# Minibinder mutations at a MobA/VirD2-like nuclease domain

## The starting design

The starting design was a 64-residue minibinder modeled against a MobA/VirD2-like nuclease domain-containing protein from Pseudomonadota.

Target sequence: MIIIASQRGGAAKLAAHLLNDRDNDHVELHEVSGFLSDTLDGALQEARAQSMGTRCDQYLFSVSLNPPETEKVDISVFEQAISRIEERMHLQDQPRVIVFHEKEGRRHAHCVWSRIDTKAMKAVNLPV

Starting binder sequence: GKITYIYKFRARVNPNGEPILTFIKRLAVLASAASASADDDDDDDDLDDEIEEVEEEMLEEEED

The predicted pose of the binder on its target:
Amino acid sequence: MIIIASQRGGAAKLAAHLLNDRDNDHVELHEVSGFLSDTLDGALQEARAQSMGTRCDQYLFSVSLNPPETEKVDISVFEQAISRIEERMHLQDQPRVIVFHEKEGRRHAHCVWSRIDTKAMKAVNLPV
Amino acid sequence: GKITYIYKFRARVNPNGEPILTFIKRLAVLASAASASADDDDDDDDLDDEIEEVEEEMLEEEED
Repeated sequence: MIIIASQRGGAAKLAAHLLNDRDNDHVELHEVSGFLSDTLDGALQEARAQSMGTRCDQYLFSVSLNPPETEKVDISVFEQAISRIEERMHLQDQPRVIVFHEKEGRRHAHCVWSRIDTKAMKAVNLPV
Repeated sequence: GKITYIYKFRARVNPNGEPILTFIKRLAVLASAASASADDDDDDDDLDDEIEEVEEEMLEEEED
């Protein structure tokens, strides 16, 4: 499973991209956690708004999880991989969203964390 | 110019069904250095396009 991740902004563009993938048979919003909103766009806009109280321009950590075509990956394996990334990047206390994309029986996952620590009103510094 | 970072990992499932995460690399991505006025755009569009291009290249490295 190959995992590509970026520190980024662009909440509206990212939300639209995650929900409007023309190459997918099915798109599922699996989880919205730690946000007041329960929609993808609302959650990412919340992170953007919180970032305006900080100096952080790249207020999201956006991850794609891409299994090889020869493997069917259960939702639980995606959730465990997301948990490993979350721990590795020091994001365990941060709000997140999880979206699944399916095409021809193959599943890819996307997870987006807010990088804004609203208790400290500063960005979470991501390790190498 | 603004800088951001892109990460590549691999996860392999061991026989017990547990994913093992391996860090592969991190790259720095720069917003256009020739366009300093683009830094004050309210949407980071130029940087987003560069991020997406690098992400596609990193994923393509794993395909023949």

The binder's first strand paired with the target's N-terminal strand through backbone hydrogen bonds. Its second strand lay against the target helix bearing Arg84, Ile85 and Arg88 and reached target Val128, while its acidic helix faced target Arg8 and Lys13.

All structures and binding effects described here are computed, and none has been tested experimentally. Each candidate was compared with the parent sequence, the best design up to that point.

## The binder helix and the paired strands

E55Y, in the binder helix, was expected to hurt binding. Glu55 had rested against target Ile4 and hydrogen bonded to Ser6. Tyrosine kept the Ile4 contact and formed hydrogen bonds to target Ser64 and the Ile4 backbone, but these apparently did not make up for losing the Ser6 bond and the acidic group.

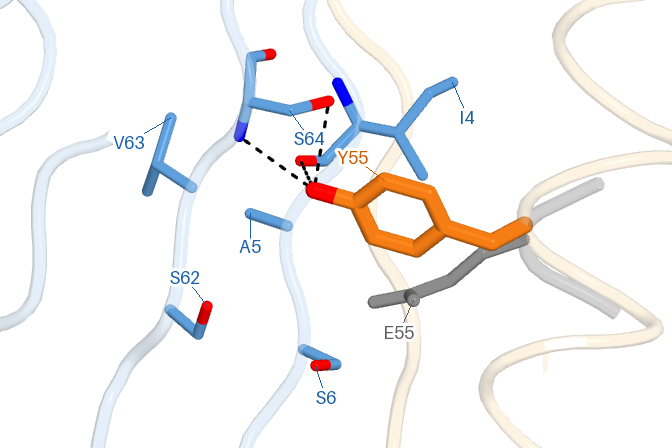
E55Y near target Ile4, Ser6 and Ser64, with the old side chain gray, the new one orange and target residues blue. Throughout, dashed lines are the polar contacts of just the one model drawn; some don't hold up in repeat predictions, and the text doesn't count them.

Y7F, in the first strand, was computed to be unfavorable. Tyr7 had contacted target Phe61, Met89 and Val128 and hydrogen bonded to the Pro127 backbone. Phenylalanine preserved the strand pairing and touched target Ala5, but lost Val128 and, having no hydroxyl, the Pro127 bond. This suggested that the site favors a ring carrying a hydrogen bond donor.

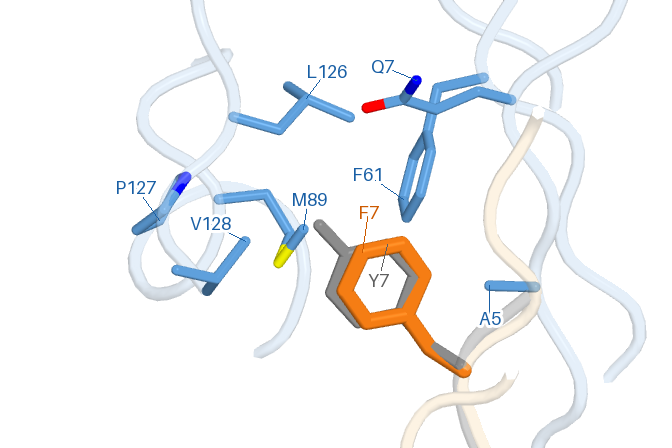
Y7F among target Phe61, Met89, Pro127 and Val128.

## The two binder strands

The candidate I3M+L21Y was expected to hurt. Binder position 3 only grazed target Gln58 before and after. On the second strand, Leu21 had nestled against target Arg84, Ile85 and Arg88, whereas tyrosine contacted Ile3 and Arg84. Binder Tyr5 also lost its pairing with target Gln7. The larger ring may have fitted poorly, although neither mutation was tested alone.

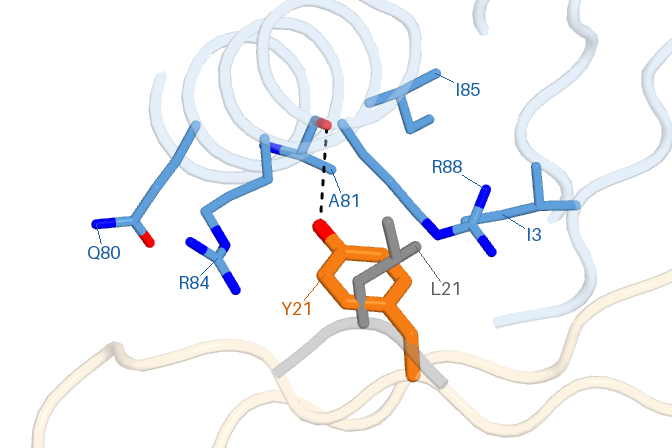
L21Y beside target Ile3, Arg84, Ile85 and Arg88.

For I3V+F23D, the computed effect was strongly unfavorable. Val3 gave up a marginal contact with target Gln58, and Asp23 lost the contact that Phe23 had made with target Val128. Binder Tyr7 also parted from Val128. Placing a charge beside this nonpolar residue was a plausible cause, though the pair could not be separated.

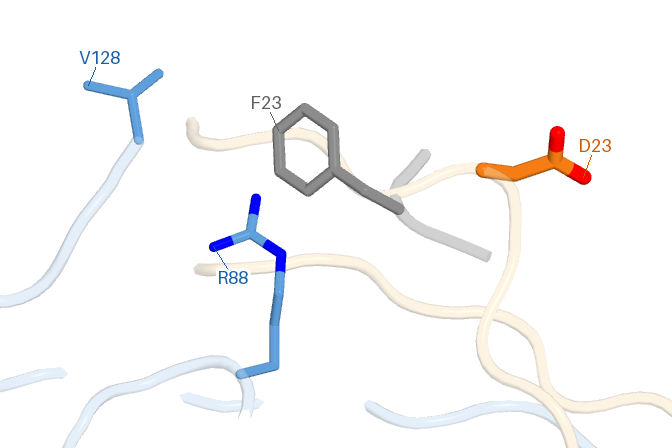
F23D with target Arg88 and Val128.

Y7W was expected to help, and it became the parent sequence. Tryptophan retained the strand pairing, the contacts with target Phe61 and Met89, and a hydrogen bond to the Pro127 backbone. It gave up Val128 but reached target Ala5, Gln7 and Leu126. The indole probably filled the site more fully while still supplying the donor that phenylalanine lacked.

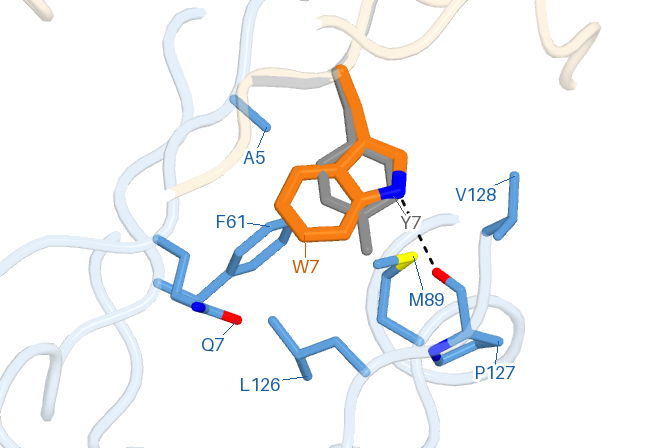
Y7W among target Ala5, Gln7, Phe61, Met89, Leu126 and Pro127.

## The surface around target Arg88

F9Q+E62K was computed to be highly unfavorable, and the complex could not be modeled reliably. In the parent sequence, Phe9 paired with target Ile3 and lay against Ile3 and Arg88, while Glu62, in the binder's terminal loop, touched target Ile2. Either the loss of the aromatic ring or the charge reversal could have contributed.

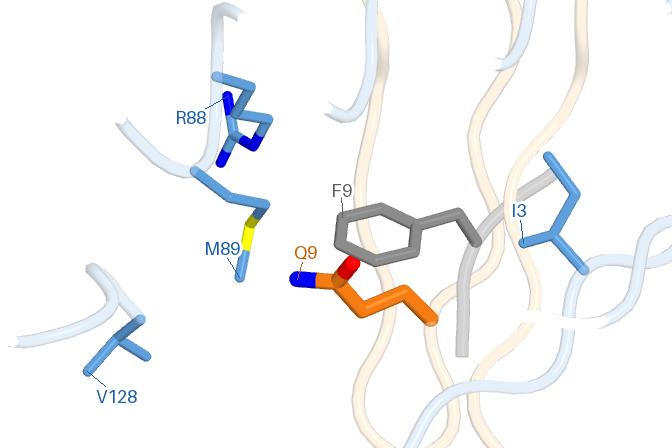
F9Q near target Ile3, Arg88 and Met89.

L21A+D43S was expected to hurt considerably. Alanine kept only target Ile85 from the leucine's contacts, and binder Phe9 lost its contact with target Arg88. In the binder helix, Asp43 had merely brushed target Gly10, and serine made no lasting contact. The packing lost at position 21 therefore seemed the likelier explanation.

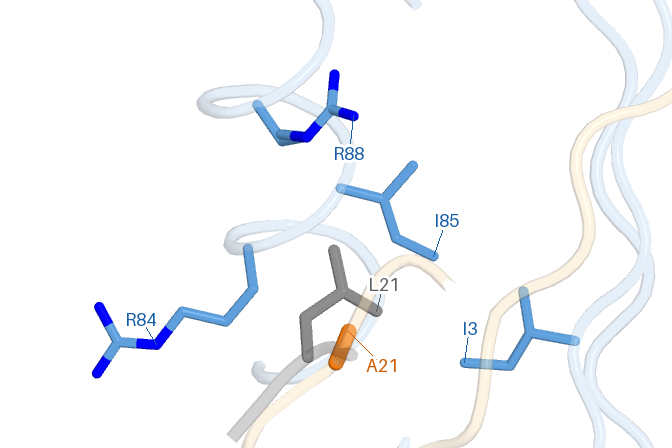
L21A facing target Arg84, Ile85 and Arg88.

The single mutation L21K was computed to be very unfavorable, leaving no dependable binding arrangement. It put a positive charge where leucine had lain against target Ile85 and between Arg84 and Arg88. Repulsion and lost nonpolar packing probably both mattered. Together with the tyrosine and alanine candidates, this pointed to a medium-sized hydrophobic residue at this position.

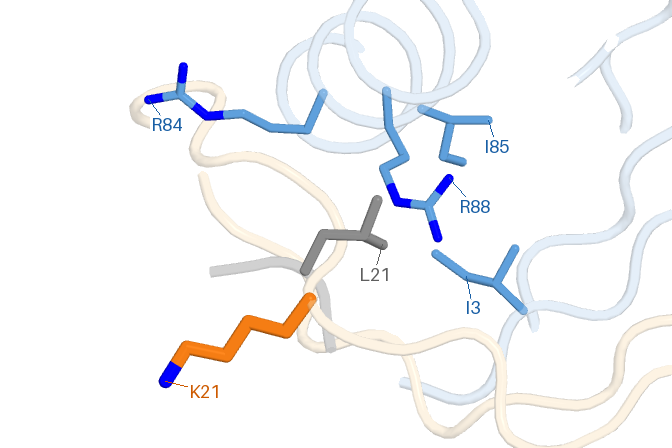
L21K laid onto the parent sequence's pose, near target Arg84, Ile85 and Arg88.

F9Y was expected to hurt. Tyrosine maintained the phenylalanine's pairing and packing with target Ile3 and Arg88, and added a hydrogen bond to Arg88. Elsewhere, a salt bridge between binder Asp42 and target Arg48 disappeared. The local contacts did not explain the result.

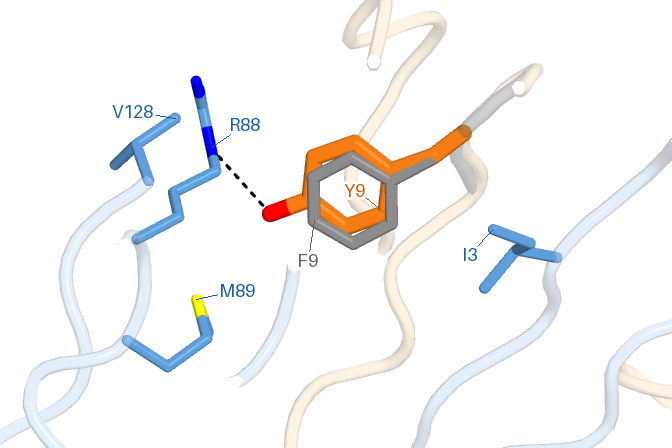
F9Y beside target Ile3 and Arg88.

With F9P+R26K, the computed outcome was severely unfavorable, and no convincing pose emerged. Proline lacks both the ring that had covered target Ile3 and Arg88 and the backbone NH used in strand pairing, so it probably disrupted the shared sheet. Binder Arg26 had made only glancing contact with target Val128, although a contribution from its replacement could not be excluded.

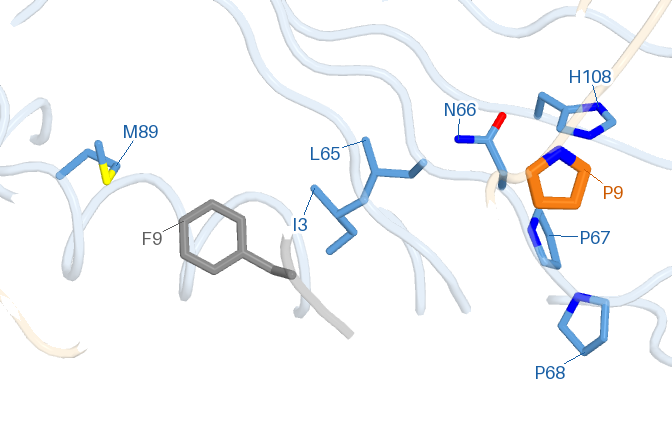
F9P laid onto the parent sequence's pose, with target Ile3, Asn66 and Met89.

## The acidic helix and the strand ends

D44Q+E52D, both in the binder helix, was computed to be favorable and was carried forward. Asp44 had had no stable partner, whereas glutamine hydrogen bonded to target Gln58. Glu52 had formed salt bridges with target Arg8 and Lys13, and the shorter aspartate kept only the one to Arg8, which binder Glu55 now also engaged. The gain could have come from the new hydrogen bond, the rearranged charges or both.

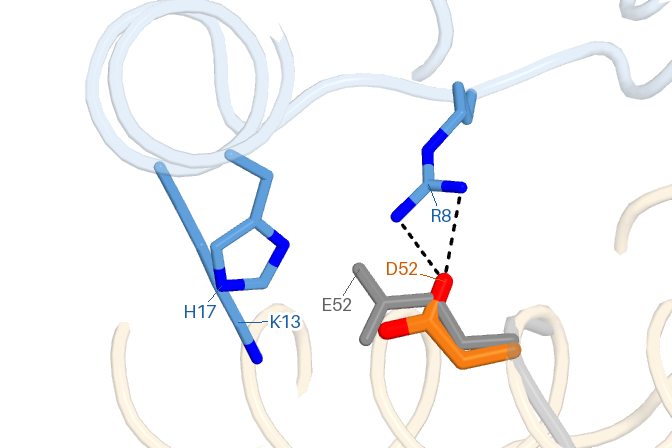
E52D near target Arg8, Lys13 and His17.

A11F+D43Q was expected to help, and both mutations entered the parent sequence. Ala11, in the first strand, had offered only backbone pairing with target Met1. Phenylalanine kept that bond and packed against target Met1, Gln80, Ala81 and Arg84, taking over the Gln80 and Ala81 contacts from binder Pro19. Binder Phe9 also gained target Ile85. Position 43 had no lasting contact in either form, so the new ring was the more likely source of the benefit, though it was not tested separately.

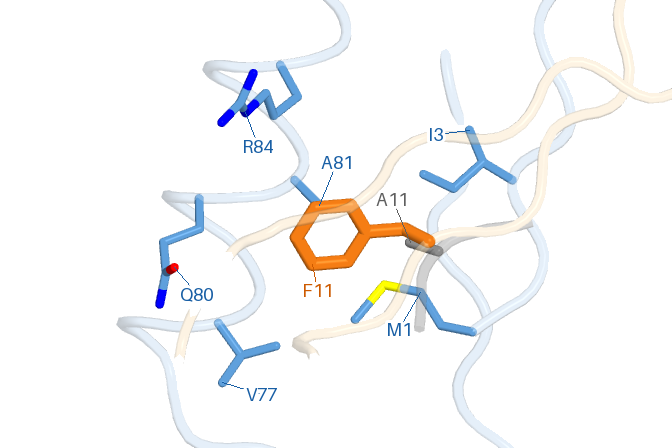
A11F against target Met1, Gln80, Ala81 and Arg84.

V13P+P19L was computed to be roughly neutral and was not retained. Proline at binder position 13 lost the valine's faint contacts with target Val77 and Gln80. At position 19, packing against target Arg84 gave way to a backbone hydrogen bond with the same residue. The changes were either minor or offset each other.

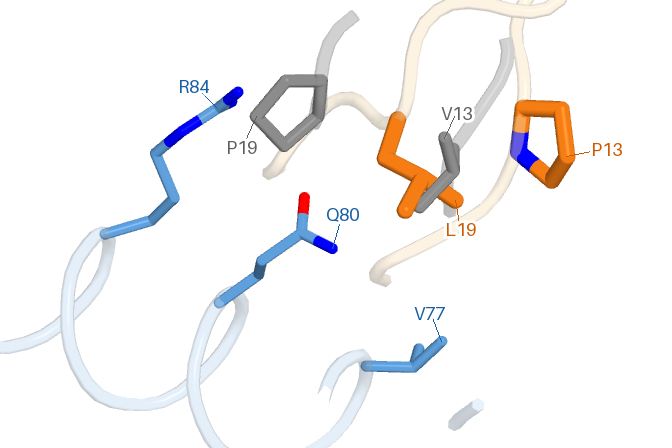
V13P+P19L near target Val77, Gln80 and Arg84.

## The flanks of the shared sheet

The combination K8L+I51V was expected to hurt markedly. Binder Lys8 had spanned target Ile2 and Ile4, but leucine reached only Ile4. In the helix, Ile51 had packed against target Arg8, whereas the smaller valine only skimmed Ile4 and Ser6. Binder Gln44 also lost its bond to target Gln58. Both substitutions reduced packing, and their shares of the effect were unresolved.

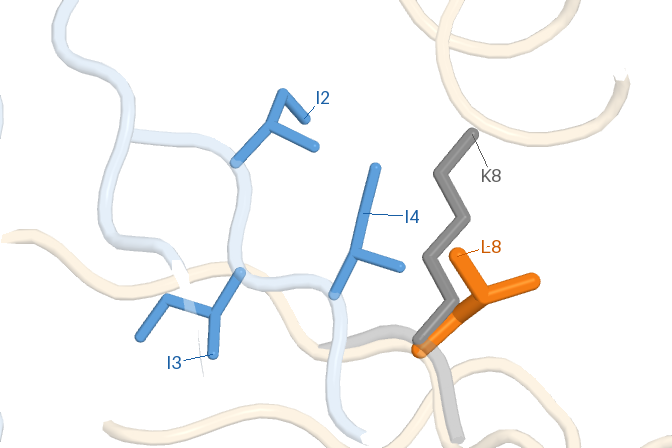
K8L alongside target Ile2, Ile3 and Ile4.

V13L+R26K was computed to be unfavorable. Leu13 remained as peripheral to target Val77 and Gln80 as valine had been. Arg26 rested on target Val128 in this parent sequence, but lysine made only slight contact with Pro127 and Val128. Binder Phe23 lost Val128 and Trp7 lost its Pro127 bond, suggesting a looser hold on the target's C-terminal end.

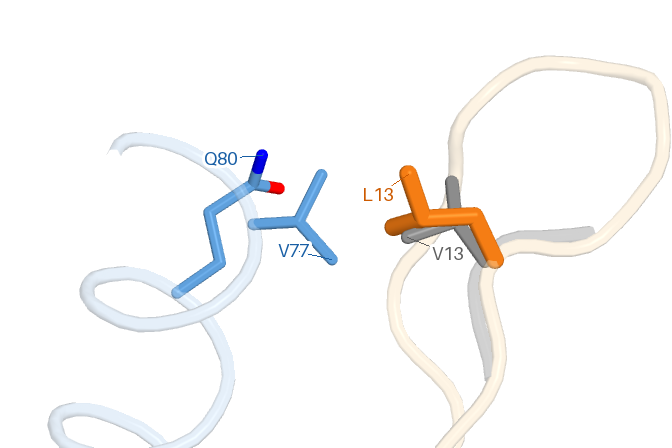
V13L near target Val77 and Gln80.

On its own, I51L was expected to hurt substantially. Leucine lost the isoleucine's packing against target Arg8 and scarcely reached Ser6. The links from binder Lys2 to target Asp57 and from binder Gln44 to target Gln58 also disappeared. Since the smaller valine had likewise left Arg8, this site appeared to depend on both the length and the branching of isoleucine.

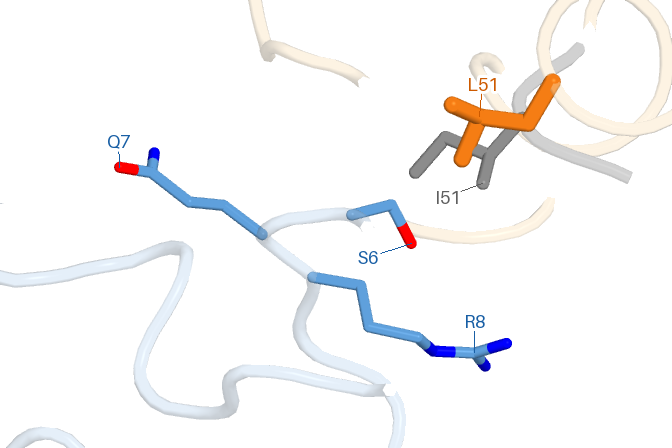
I51L beside target Ser6, Gln7 and Arg8.

## The final design and the target's preferences

The best design carried Y7W+A11F+D43Q+D44Q+E52D. It was computed to be far more favorable than the starting design, and its interface was predicted with confidence.

Final binder sequence: GKITYIWKFRFRVNPNGEPILTFIKRLAVLASAASASADDDDQQDDLDDEIDEVEEEMLEEEED

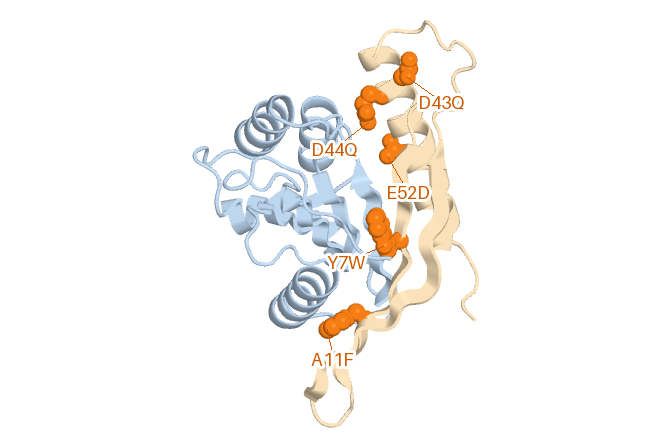
The final complex, with the target pale blue, the binder pale orange and side chains that differ from the start as orange spheres.

The predictions favored a binder strand paired with target Met1, Ile3, Ala5 and Gln7 and bearing aromatic side chains at positions 7, 9 and 11. Tryptophan suited position 7, combining bulk near target Phe61 and Met89 with a donor for the Pro127 backbone. Phenylalanine suited position 9, over target Ile3 and Arg88, and probably position 11, against the target helix. On the second strand, the models preferred Leu21 against target Arg84, Ile85 and Arg88, with Phe23 and Arg26 covering Val128. In the binder helix, they favored Ile51 against target Arg8, acidic residues at 52 and 55 to pair with it, and possibly Gln44 for target Gln58.

The predictions argued against a positive charge at binder position 21, removing the donor at 7, or replacing Phe9, Ile51 or Glu55 with the residues tried. Candidates with a small or bulky residue at 21, leucine at 8 or an acid at 23 also fared poorly, although each carried a second mutation.